# Side-chain swaps at a nanobody interface with a DipZ domain

The binder covered a patch of β-strands and neighbouring loops on a DipZ thioredoxin-like C-terminal domain-containing protein from Streptomyces. This surface mixed aliphatic and aromatic side chains with threonines and charged groups. All structures and binding effects described here were computed by structure prediction, and none was measured.

Target sequence: MDDLTADRTPEAYLSNLRIRGCVGTPLVDDKPTAYSFPQGSLPLDKLSLDGTWTAGYEHFVAGPDARLAFAYRAKNANLVLAGTGKVTVFVNGETTRTIDVSGSPTLYRLTDDRSARNAHLELRLDEGLQAYAFTFG

Starting nanobody (VHH) sequence: QVQLQESGGGLVQPGGSLRLSCAASGFTVYDSFMSWVRQAPGEGREWVSSILPGSDPTYYADSVKGRFTIARDNVKNTLYLLMDSLKSDDTAVYYCARLNPDETPSWSWGQGTQVTVSS

Residues are numbered sequentially along each chain, without an antibody numbering scheme. Each variant was made from the running best, initially the starting design, and compared with it.

## CDR1 and CDR2 over the strands

The first variant carried L52I and P53A in CDR2, where L52 had rested against target T135 and P53 against target L107. It was predicted to be far worse than the running best. I52 only grazed target V80, A133 and T135, and A53 only grazed target E11. Earlier branching at one position and loss of the proline ring at the other probably loosened the fit.

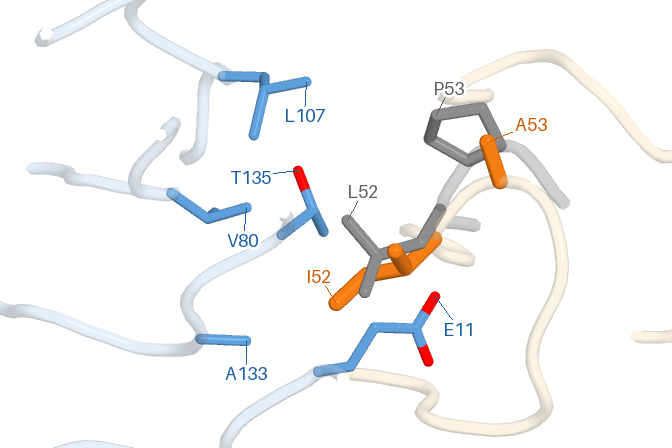
L52I and P53A near target E11, V80, L107, A133 and T135, with old side chains in gray, new ones in orange and target residues in blue. Here and below, any dashes link polar atoms that lie close in one sampled model; the text counts only contacts that most of the models share.

F33W enlarged the CDR1 ring that lay against target V80, P105, T106 and L107, while Y59F removed the hydroxyl from the CDR2 ring on target Y132. Predicted binding after these swaps was much weaker. The variant could not be placed reliably on the target, although an indole may simply have been too large for the site.

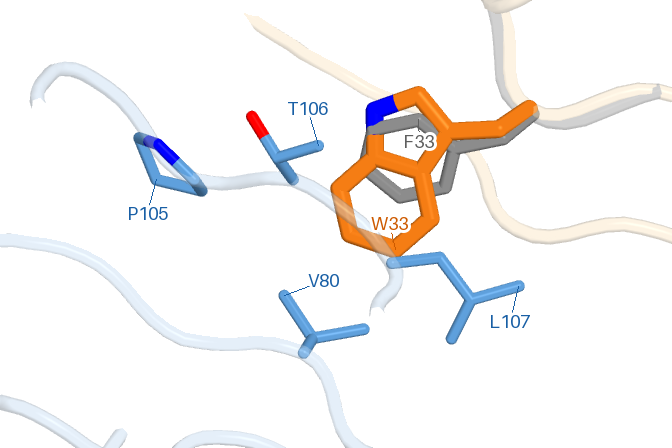
F33W laid onto the earlier pose, with target V80, P105, T106 and L107.

F33T put a small polar residue at the same site, alongside S50I at a position that had brushed target P105. The pair appeared to impair modelled binding severely. No dependable pose emerged, and threonine plausibly could not cover the surface that the phenyl ring had buried.

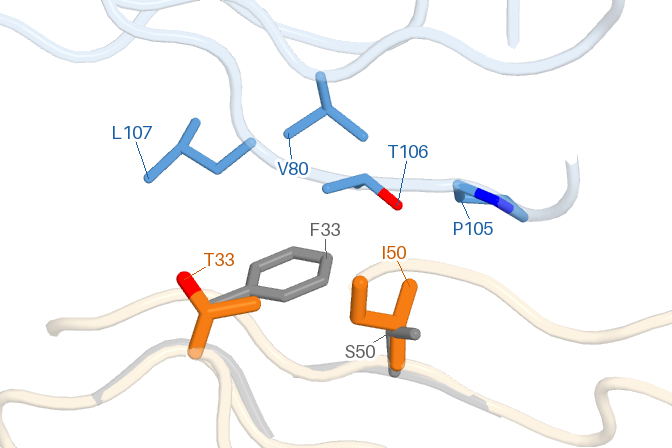
F33T and S50I laid onto the earlier pose, with target V80, P105, T106 and L107.

## Contacts around target E11, Y108 and Y132

S55K replaced a serine hydrogen-bonded to target E11, and W107S replaced a CDR3 tryptophan lying on target T106. With both, predicted affinity fell sharply. The binding geometry was uncertain, but any attraction between lysine and glutamate presumably failed to repay the loss of a short hydrogen bond and a broad ring.

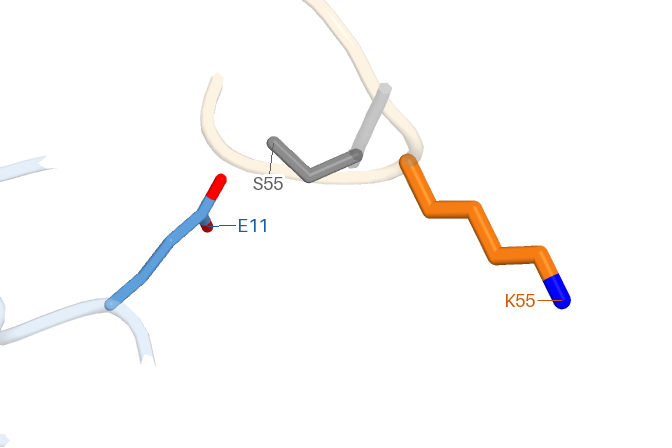
S55K laid onto the earlier pose, with target E11.

L52Y, Y59F and P105K altered binder residues that had leaned on target T135, Y132 and Y108, respectively. The variant was expected to be a much poorer binder than the running best. Its placement was unresolved, so added bulk, a missing hydroxyl and a more flexible CDR3 all remained possible causes.

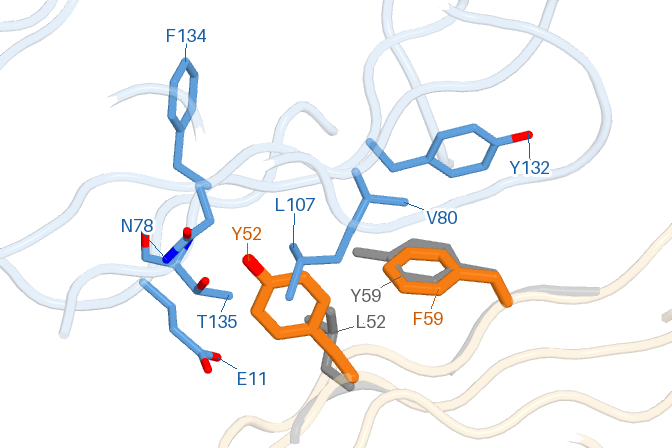
L52Y and Y59F laid onto the earlier pose, with target residues including V80, L107, Y132 and T135.

Y59N and P105I removed the binder rings that met target Y132 and Y108. This variant was computed to be far worse than the running best, and it had no trustworthy pose. Tyrosine side chains pack well with both aromatic rings and proline, which asparagine and isoleucine may have imitated poorly.

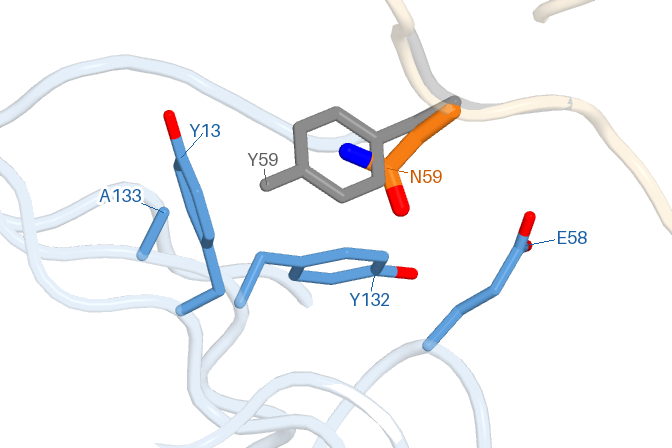
Y59N laid onto the earlier pose, with target Y13, E58, Y132 and A133.

The next variant combined F33N, T58H and Y59L. F33 had covered the site around target V80, T58 had skimmed target E58, and Y59 had met target Y132. Modelled binding afterwards was far weaker. New contacts could not be assigned, but removing two aromatic rings probably cost considerable packing.

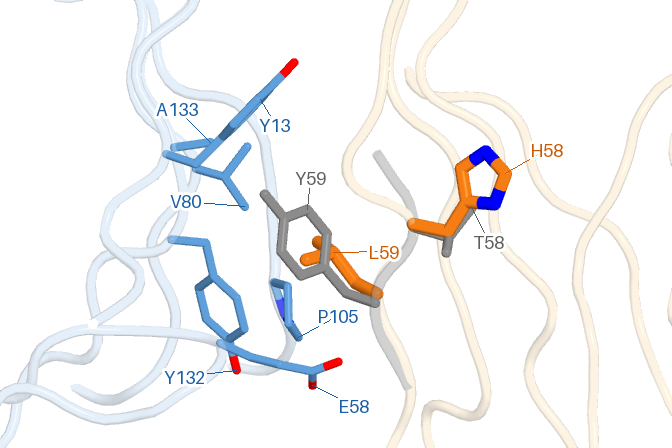
Y59L and T58H laid onto the earlier pose, with target residues including Y13, E58 and Y132.

## CDR3 beside target R97 and R109, with the other loops

S55G, P101I and E103R were made together. S55 had hydrogen-bonded to target E11, whereas P101 and E103 in CDR3 had made no consistent contact. The swaps appeared to improve predicted binding, and all three were carried into the new running best. I101 settled against target L107 and R109, while G55 and R103 made only glancing contact with target E11 and R97, respectively. The added nonpolar packing was a plausible source of the gain, although no swap was tested alone.

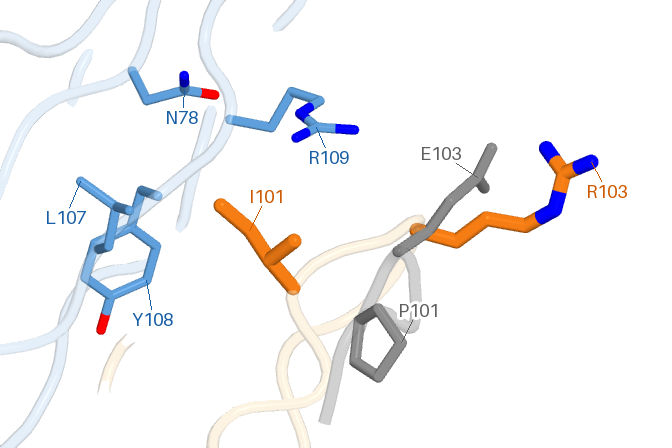
P101I and E103R with target N78, L107, Y108 and R109.

I101E placed a charge where isoleucine had met target L107 and R109, and P105T replaced the binder proline on target Y108. With these swaps, computed affinity dropped steeply. E101 kept only a faint contact with target R109, as did T105 with target T106 and Y108. This suggested that close packing mattered more here than an opposite charge offered to the arginine.

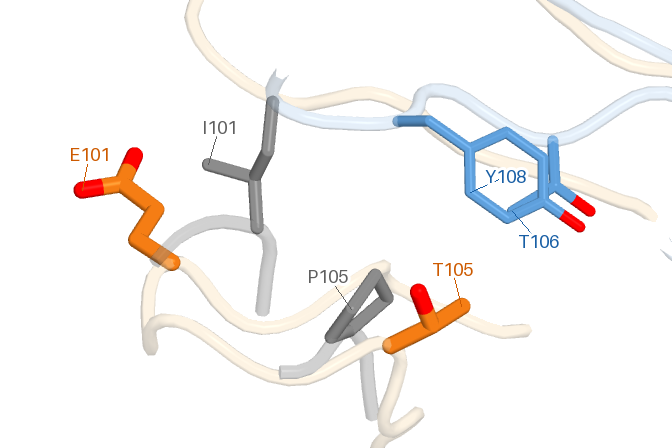
I101E and P105T with target T106 and Y108, the old binder laid onto the new pose.

F33R and Y59I replaced the rings on the target's V80 site and on its Y132. The result was predicted to be a far poorer binder than the running best. No reliable arrangement was found, and burying arginine among largely nonpolar residues was one likely penalty.

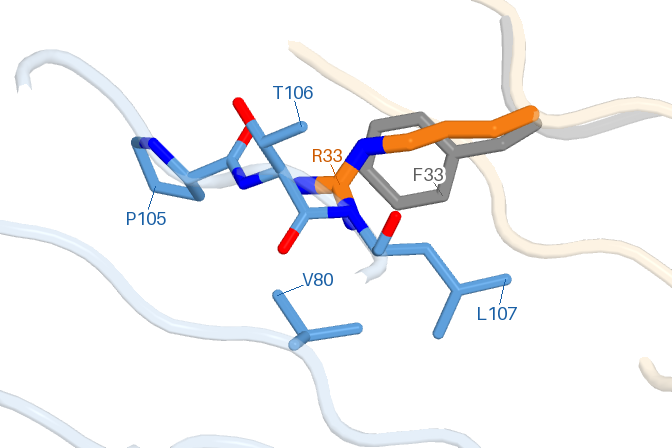
F33R laid onto the earlier pose, with target V80, P105, T106 and L107.

T58H and R103D changed residues in marginal contact with target E58 and R97, respectively. The variant was predicted to be worse than the running best. H58 had no lasting contact, and D103 still only grazed R97 despite its complementary charge. These small contact changes did not explain the loss.

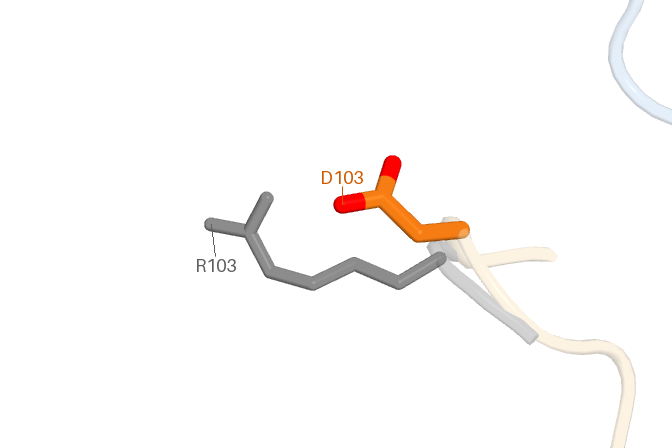
R103D, with no target residue close enough to be drawn.

## CDR2 and CDR3 around target Y13 and L107

Y59H, L99I and I101L were chemically modest swaps. Y59 had contacted target Y132, L99 target T106 and L107, and I101 target L107 and R109. Predicted binding after the swaps was much weaker. The pose was too uncertain to read, but a smaller, more polar ring or shifted branching may have spoiled a fit that depended on shape.

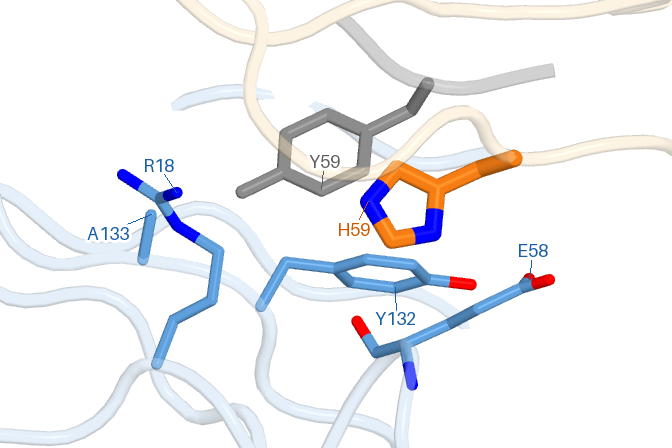
Y59H with target R18, E58, Y132 and A133.

P57I replaced a CDR2 proline resting on target Y13, and L99Q replaced the CDR3 leucine on target T106 and L107. The pair appeared to improve modelled binding, and the variant became the running best. I57 reached target R18 as well as Y13. Q99 kept the leucine's contacts and added a hydrogen bond to the backbone of target L107.

Nearby, binder L52 moved from target T135 to Y13, binder P105 gained target T106, and binder F33 and P53 lost their packing with target L107. Wider packing at position 57 and an amide able to pair with strand backbone could both have helped, but their contributions were not separated.

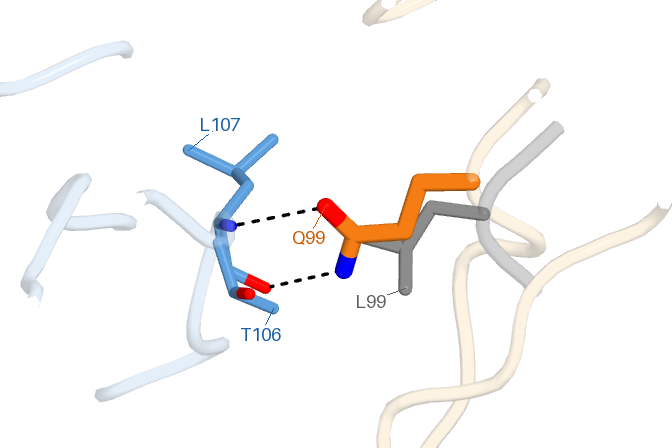
L99Q with target T106 and L107.

L52V, I57M and Y59E altered the CDR2 face, where L52 now touched target Y13, I57 target Y13 and R18, and Y59 target E58 and Y132. With these swaps, predicted affinity fell markedly. No well-defined complex emerged. A carboxylate beside target E58 may have been repelled, and the reshaped aliphatic residues may have covered Y13 less well.

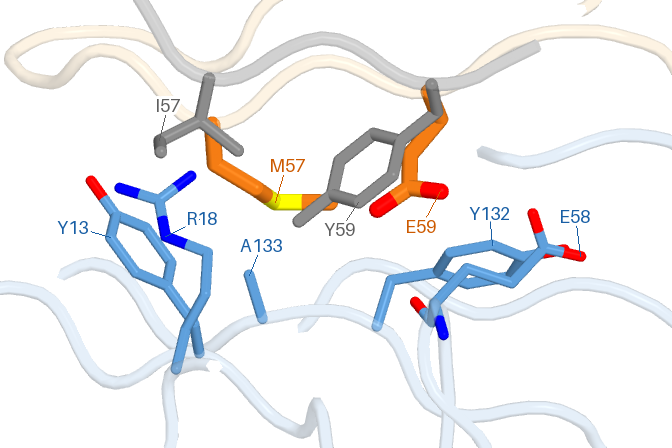
Y59E and I57M with target Y13, R18, E58, Y132 and A133.

## The charged side chains of target E11 and R97

G55S and R103E restored two starting residues. In the running best, G55 had no stable contact, and R103 lay near the like charge of target R97. The variant was expected to be a better binder, and both swaps were kept. S55 again hydrogen-bonded to target E11, E103 lightly touched R97, and binder L52 gained packing with target A133.

The restored bond and the relief of repulsion were both plausible causes. The earlier gain with S55G and E103R had therefore probably owed more to P101I. An acid at position 103 did not guarantee improvement, however, since the variant with T58H and R103D had lost ground.

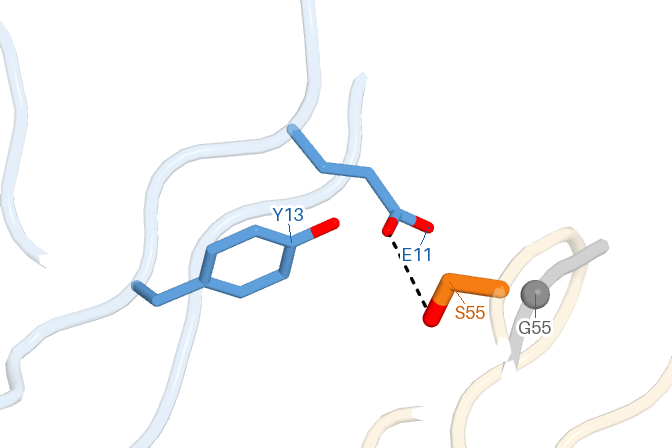
G55S with target E11 and Y13.

## The interface as a whole

The best design overall differed from the start by P57I, L99Q and P101I. It was predicted to bind far better than the start, and its interface was modelled with confidence.

Final sequence: QVQLQESGGGLVQPGGSLRLSCAASGFTVYDSFMSWVRQAPGEGREWVSSILPGSDITYYADSVKGRFTIARDNVKNTLYLLMDSLKSDDTAVYYCARQNIDETPSWSWGQGTQVTVSS

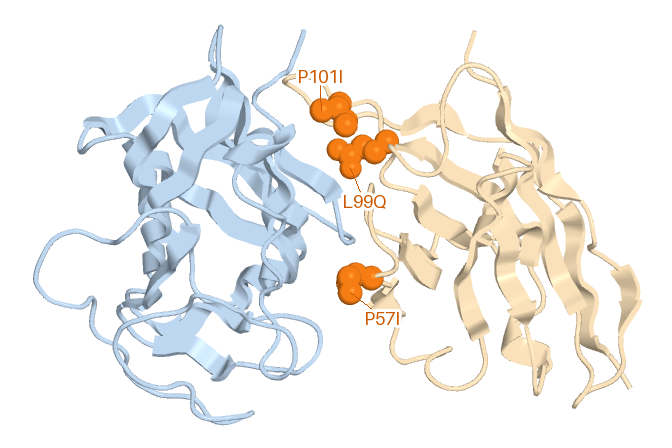
The whole final complex, with the target in pale blue, the binder in pale orange and side chains that differ from the start as orange spheres.

The predictions favored closely fitted rings across this surface: binder F33 on target V80, P105, T106 and L107, binder Y59 on target E58 and Y132, binder P105 on target T106 and Y108, and binder W107 on target T106. The framework added W47 against target S104 and P105. Aliphatic residues suited the area around target Y13, with binder L52 also reaching A133 and binder I57 reaching R18. Isoleucine was retained at binder position 101, although it was not among the main contacts of the final model.

Polar side chains were favored where they had a definite partner: binder S55 with target E11, binder K65 in a salt bridge with target E58, and binder Q99 with the backbone of target L107.

The predictions argued against replacing binder F33, L52, Y59, P105 or W107, even with similar residues where those were tried. More tentatively, they argued against an acid at binder position 101 and a positive charge beside target R97. Because every variant combined swaps, these preferences rested on patterns across the series and were not established for any single position.